# Nanobody mutations against a Pseudonocardiaceae anti-sigma factor antagonist

Target, an anti-sigma factor antagonist from Pseudonocardiaceae: MSTQDPITGGGTTQPSKLLTVDVQPHPRGIPLMRVLGDVDLATAPVFQRAVQEQVAQRKRFVVDMDGVDFLSSAGLAVLVDLRQQMEDQSLKWAVVAARQTVTRPLEITGLLTVLPIFDTVPAALDAVTG

Starting nanobody, numbered sequentially along the chain: QVQLQESGGGLVQAGGSLRLSCTYSGQLFNVFAMGWFRQAPGKERETVATINLIIDITQYADAVKGRFTISRDNAKDTVYLEMNSLKPEDTAVYYCASITLTYGGDEADNWGQGTQVTVSS

The predicted pose of the binder on its target:
Amino acid sequence: MSTQDPITGGGTTQPSKLLTVDVQPHPRGIPLMRVLGDVDLATAPVFQRAVQEQVAQRKRFVVDMDGVDFLSSAGLAVLVDLRQQMEDQSLKWAVVAARQTVTRPLEITGLLTVLPIFDTVPAALDAVTG
Amino acid sequence: QVQLQESGGGLVQAGGSLRLSCTYSGQLFNVFAMGWFRQAPGKERETVATINLIIDITQYADAVKGRFTISRDNAKDTVYLEMNSLKPEDTAVYYCASITLTYGGDEADNWGQGTQVTVSS
Repeated sequence: MSTQDPITGGGTTQPSKLLTVDVQPHPRGIPLMRVLGDVDLATAPVFQRAVQEQVAQRKRFVVDMDGVDFLSSAGLAVLVDLRQQMEDQSLKWAVVAARQTVTRPLEITGLLTVLPIFDTVPAALDAVTG
Repeated sequence: QVQLQESGGGLVQAGGSLRLSCTYSGQLFNVFAMGWFRQAPGKERETVATINLIIDITQYADAVKGRFTISRDNAKDTVYLEMNSLKPEDTAVYYCASITLTYGGDEADNWGQGTQVTVSS
């Protein structure tokens, strides 16, 4: 259970408290995208937009999913689309996932061996640089 | 709520063909695949074919490989089962169902009402 429930603020556009996507440049020149919260039908468009912004940079990068609390089939579809786009660009990428909230949906849907999954950020960084 | 509607069943001669359609409407919560299943009189329901909606991988029961083809049309929210070289053993009620991620596994649910396929010799 979360220790802080999000408080929906006023205004015309507010980030969903259910999903946060943050991209930080890594010292090795590899962007690290951190995905935190729920990736469901309502939030998958937020995840998709963040992924598309990174694909547009035409660089290898890492998606850290270990902060994801729920991963629906809609979120899995975003990852499969990303795989195809990175293959089309011949760019290495990786997904960090060690929690069963992410690894189990990947296993059930047959994607665990289809996507470049690593259980730690260092392992993923090594894979995309190596 | 998800609603599935099958169509295309009927009576056909052995060696003939039928195309079953399954149109789905409503929101597919956590569905990752669709499947065709069948149940002959006195037998348990069995999987005929499935299509993974995320990566488009198909799977078939051994008894129907090479004769049946599952496919989908995303623009029409429809899954098809093209059945060729039909045999009397294919006689059954055919069902469409969604395949949903669950805790620890998957589950076929949102079953249609079924469509009868009868293959005469």

All structures and binding outcomes here were computed, not measured.

## F32→I and G104→A

In the starting nanobody, F32 in CDR1 lay against target I108 and T109, and the backbone of G104 in CDR3 hydrogen-bonded to target R104. Mutating both was predicted to impair binding severely, and no reliable complex emerged. A branched isoleucine may have fitted poorly, or alanine may have restricted the glycine's backbone; the pair could not separate these explanations.

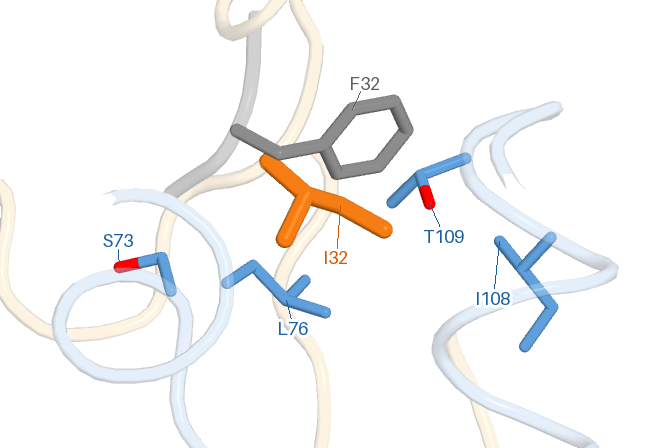
F32→I near target S73, L76, I108 and T109, with the old side chain gray, the new one orange and target residues blue. Only one of the repeated predictions is pictured each time, with dashes for its possible hydrogen bonds; the text follows the consensus of the predictions, so the two can differ.

## I55→W and G105→K

I55 in CDR2 touched target L111, while G105 in CDR3 only grazed target R104 and I108. This mutant was predicted to bind far worse than the start and could not be placed with confidence. Tryptophan may have been too bulky, and lysine may have been repelled by target R104.

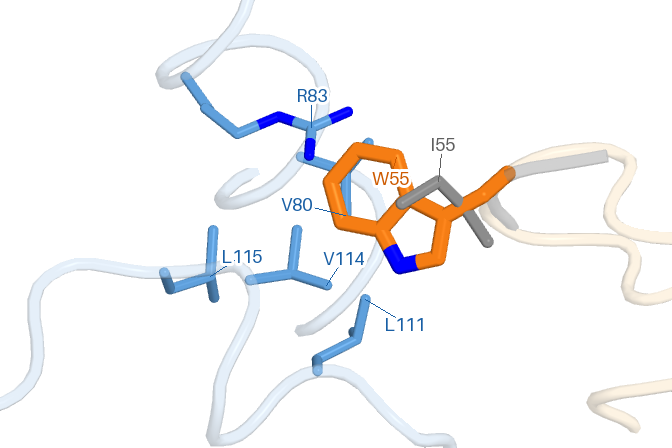
I55→W laid onto the earlier pose, near target V80, R83, L111 and V114.

## Y103→R

Y103 in CDR3 had no lasting contact with the target. With arginine there, predicted binding was reduced, so the starting design stayed.

The new R103 formed a salt bridge with target D38 and lay against target I7 and F70, but the nanobody shifted. Its F29 replaced Q27 against target L41, and its N30 changed how it hydrogen-bonded to target S73. The salt bridge apparently did not make up for the rearrangement.

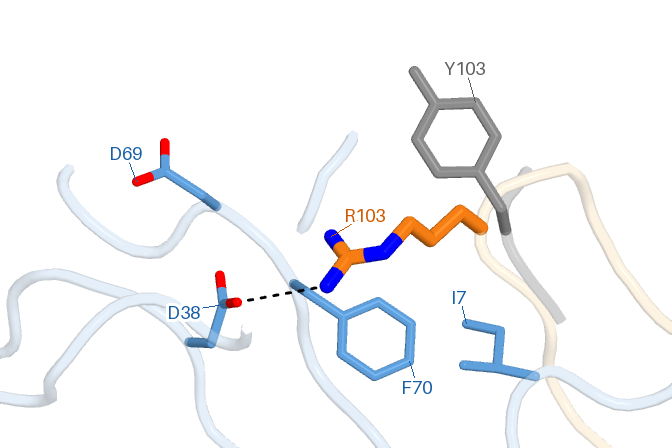
Y103→R with the old binder laid onto the new pose, near target I7, D38, D69 and F70.

## V31→S

V31 in CDR1 hydrogen-bonded through its backbone to target S73. By the model, the serine mutant was much less likely to bind, and its placement was uncertain. Serine has the same backbone groups, so valine's side chain may have mattered for shaping the loop.

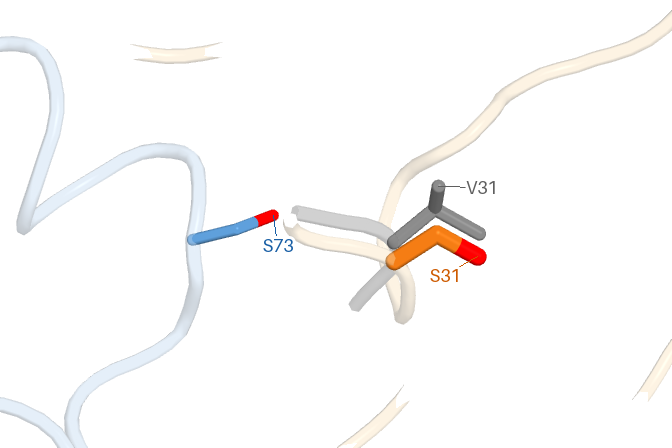
V31→S laid onto the earlier pose, beside target S73.

## I54→P and G104→L

I54 in CDR2 rested on the target helix carrying S73, L76 and V80, and binder G104 made its backbone hydrogen bond to target R104. Predicted binding was greatly reduced, leaving no dependable structure. Proline removes a backbone NH and leucine lacks glycine's flexibility, so either could have distorted a contacting loop.

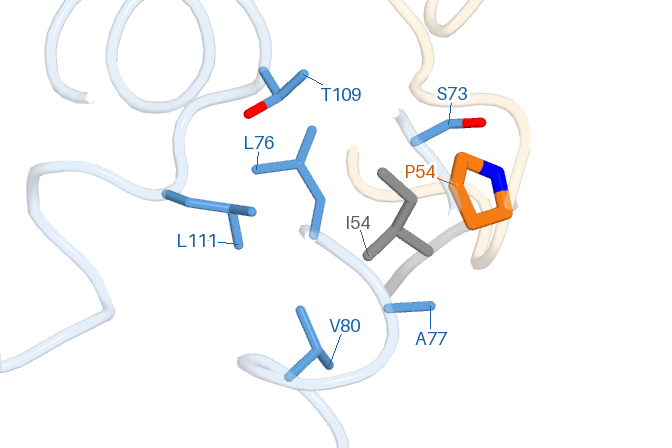
I54→P near target S73, L76, A77 and V80.

## F32→L and T100→Y

F32 in CDR1 contacted target I108 and T109, whereas T100 in CDR3 had no consistent partner. Together these mutations were predicted to improve binding, and the mutant became the best design so far.

The pose shifted, with L32 touching target S73 and P105 as well as I108 and T109, while Y100 made no stable contact. In CDR2, N52 and I54 gained packing against target T109, and I57 against target G110. In CDR1, Q27 let go of target L41, and N30 of target S72 and S73. The smaller, still hydrophobic leucine may have let CDR2 settle closer, although neither mutation was tested alone.

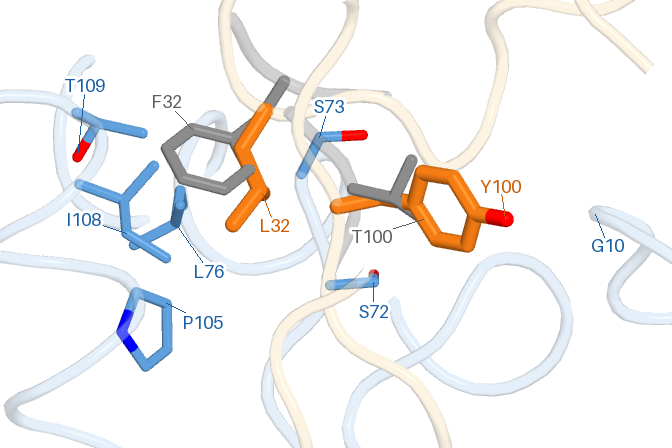
F32→L and T100→Y with the old binder laid onto the new pose, showing target S73, P105, I108 and T109.

## V31→I

In the new pose, V31 of CDR1 only brushed target S73. Isoleucine was predicted to impair binding greatly and gave no trustworthy complex. So light a contact does not explain this. Since both a smaller polar residue and a larger hydrophobic one fared badly, the loop may have needed valine's particular shape.

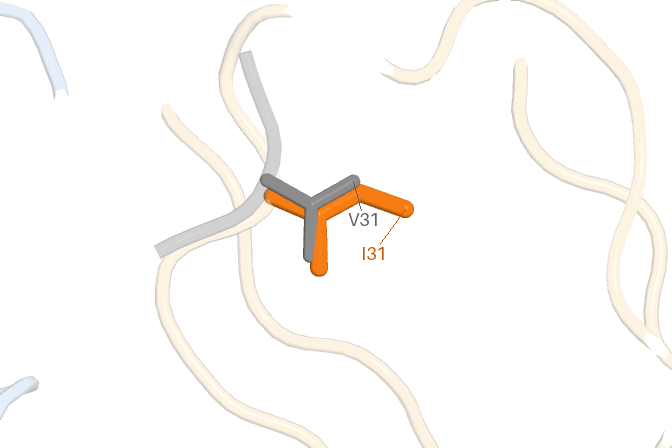
V31→I, with no target residue close enough to be drawn.

## L32→D and Y100→E

L32 in CDR1 sat among target S73, P105, I108 and T109, while Y100 in CDR3 had no regular contact. The doubly acidic mutant was predicted to bind far worse, with no reliable pose. Burying aspartate against a largely nonpolar patch was a plausible cause, though this mutant alone could not show which mutation was responsible.

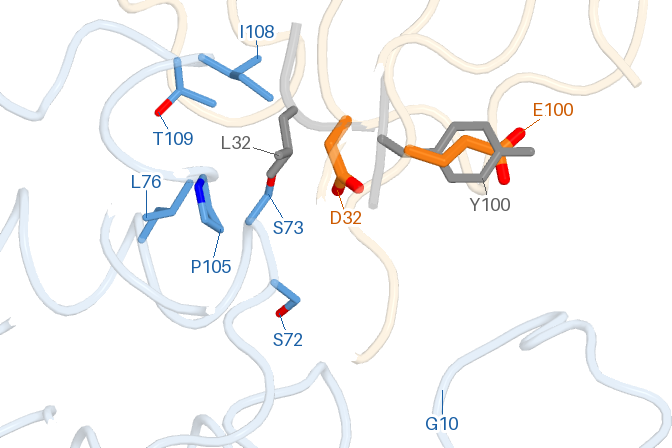
L32→D and Y100→E, shown with target S73, P105, I108 and T109.

## T50→M

T50 in CDR2 made only glancing contact with target I108. Methionine left the nanobody much less likely to bind, by the model, and its position was unresolved. The longer side chain may have crowded target I108 or neighbouring binder residues.

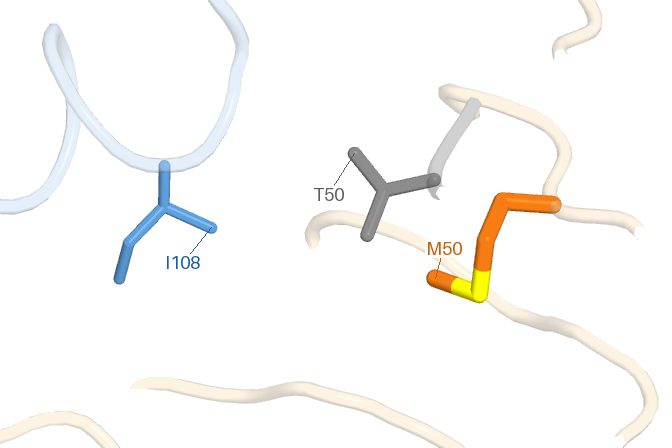
T50→M beside target I108.

## N52→A

N52 in CDR2 lay against target T109 and hydrogen-bonded to its backbone. Predicted binding was essentially unchanged with alanine, and the mutation was not carried forward. A52 still touched target T109, though the hydrogen bond was gone and binder I54 lost its contact with that residue. The bond probably added little, as can happen when polar groups must shed water to pair up.

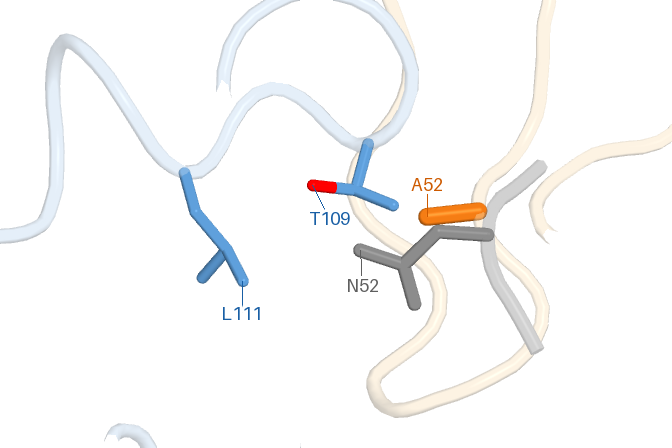
N52→A near target T109 and L111.

## I57→R

I57 in CDR2 covered the target loop residues G110, L111 and V114. Arginine sharply reduced predicted binding, and no convincing complex was found. A long, charged side chain probably suited this nonpolar surface poorly, and nearby target R83 may have repelled it.

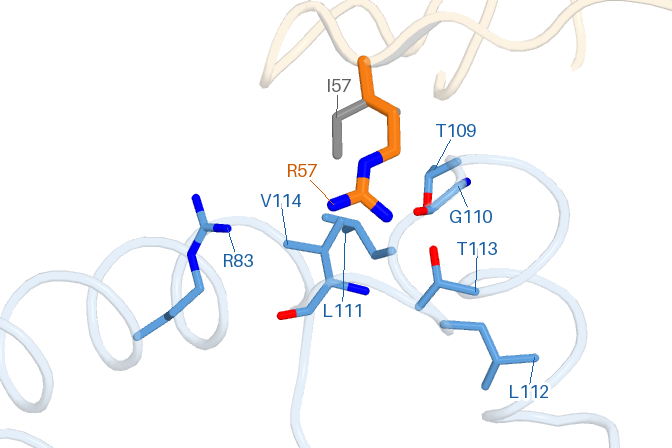
I57→R laid onto the earlier pose, near target R83, G110, L111 and V114.

## Y103→R alongside L32 and Y100

In the best design so far, Y103 of CDR3 hydrogen-bonded to target D40 and leaned on target F70. Here arginine was predicted to improve binding, and it was kept.

R103 formed salt bridges with target D38 and D40 and packed against D40 and F70. Arginine suits such a site because its charged tip can pair with carboxylates while its stem lies along an aromatic ring. The same mutation had reduced predicted binding in the starting design, which suggests that the intervening pose shift had positioned this residue to use the acidic patch.

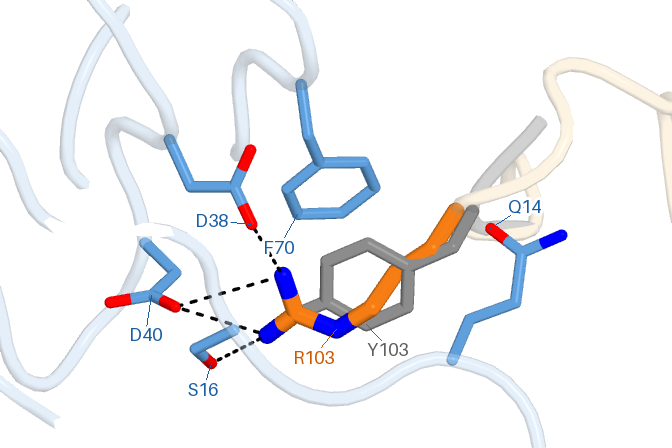
Y103→R near target Q14, S16, D38, D40 and F70.

## R103→L

R103 in CDR3 paired with target D38 and D40 and touched target F70. The leucine mutant was predicted to bind much worse and had no dependable pose. Leucine offers neither arginine's charge nor tyrosine's hydrogen bond, so hydrophobic contact alone seemed insufficient here.

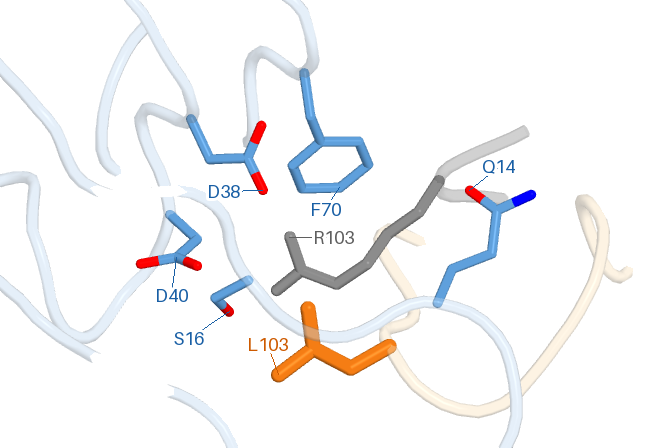
R103→L laid onto the earlier pose, near target D38, D40 and F70.

## L32→F and I54→V

L32 in CDR1 touched target S73, P105, I108 and T109, and I54 in CDR2 spanned target S73, L76, A77, V80 and T109. Restoring phenylalanine while shortening the isoleucine was predicted to impair binding severely, with no clear placement. The ring may no longer have fitted the shifted interface, or valine may have left a gap against the helix.

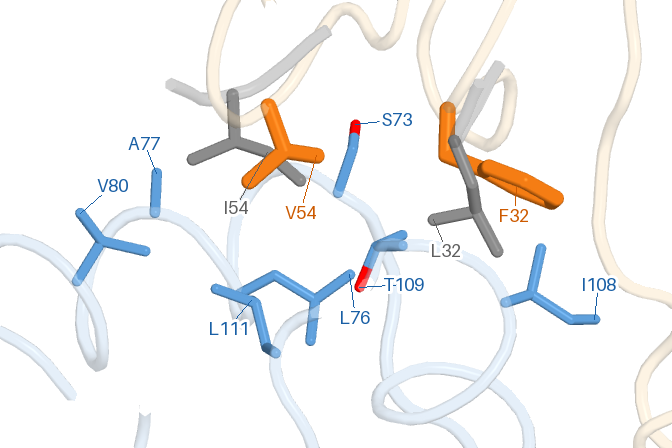
I54→V and L32→F near target S73, L76, V80, I108 and T109.

## L101→F

L101 in CDR3 lay along the target helix at R104, P105 and I108. With phenylalanine, the model made binding far less likely and yielded no reliable complex. Both residues are hydrophobic, so the larger, rigid ring was the probable difficulty.

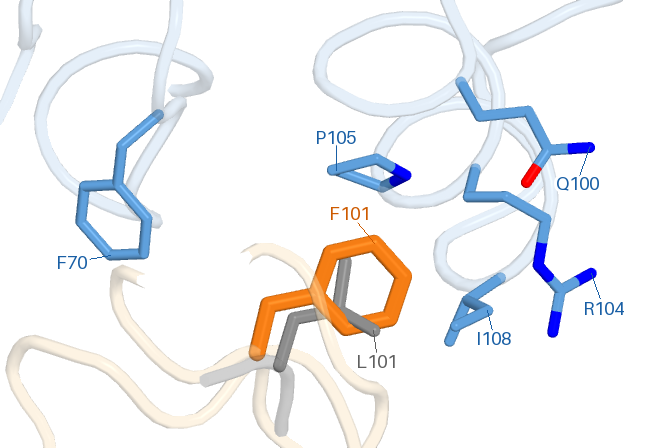
L101→F near target F70, R104, P105 and I108.

## Y100→E

Y100 in CDR3 had no persistent contact with the target. Glutamate improved predicted binding, and this mutant became the best design so far.

E100 made no lasting contact either, so the contacts do not explain the gain; an effect on loop shape or overall charge is possible. The result also pointed to L32→D as the harmful member of the earlier acidic pair, although that mutant lacked R103.

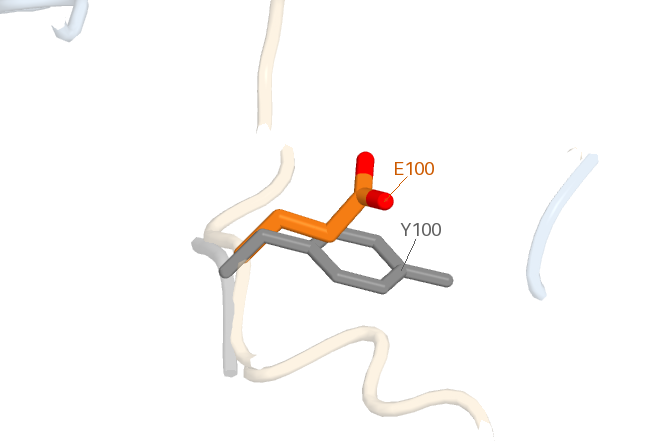
Y100→E, with no target residue close enough to be drawn.

## G104→D

By this stage, G104 in CDR3 no longer contacted the target consistently. Aspartate left predicted binding about the same and was not kept. D104 found no stable partner, and binder R103 lost its contact with target Q14. In this pose, neither the glycine nor that contact appeared essential.

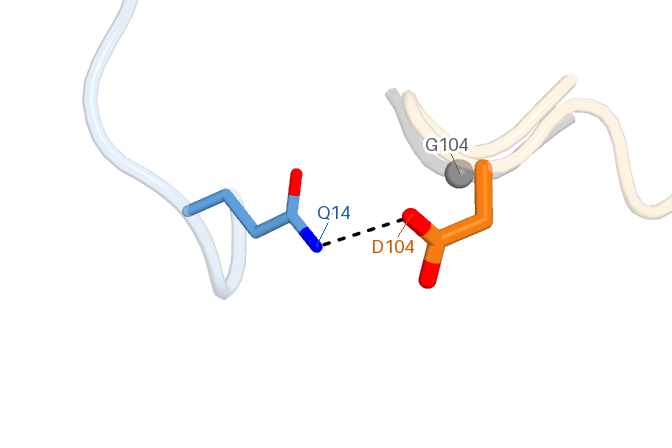
G104→D near target Q14.

## The design with F32→L, T100→E and Y103→R

The best design overall had this sequence: QVQLQESGGGLVQAGGSLRLSCTYSGQLFNVLAMGWFRQAPGKERETVATINLIIDITQYADAVKGRFTISRDNAKDTVYLEMNSLKPEDTAVYYCASIELTRGGDEADNWGQGTQVTVSS

It was predicted to bind far better than the start, and its interface was modelled with confidence.

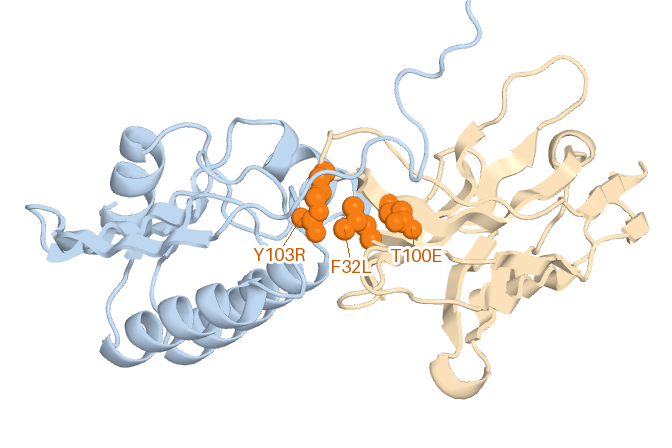
The whole final complex, with the target pale blue, the binder pale orange and the side chains that differ from the start as orange spheres.

## What this target wants from a binder

The predictions favored closely fitting aliphatic side chains at the centre of the interface. Binder L32 and L101 met the target helix around P105 and I108, binder I54 covered the target helix from S73 to V80, and binder I57 lay on target G110, L111 and V114. At the target's acidic D38 and D40, they favored arginine at binder position 103, but only after the pose had shifted.

Other contacts surrounded these without being tested singly. Binder F29 met target L41 and S73, I55 touched target V80, Q59 and I99 engaged target I108, and binder E107 formed a salt bridge with target R104. Glutamate was preferred to tyrosine at binder position 100, while alanine at 52 and aspartate at 104 were tolerated without predicted gain.

The predictions argued against arginine at binder position 57, phenylalanine at 101, leucine at 103, methionine at 50, and serine or isoleucine in place of V31. Less certainly, because the evidence came from paired mutations, they also disfavored a charge at 32, valine or proline at 54, and tryptophan at 55.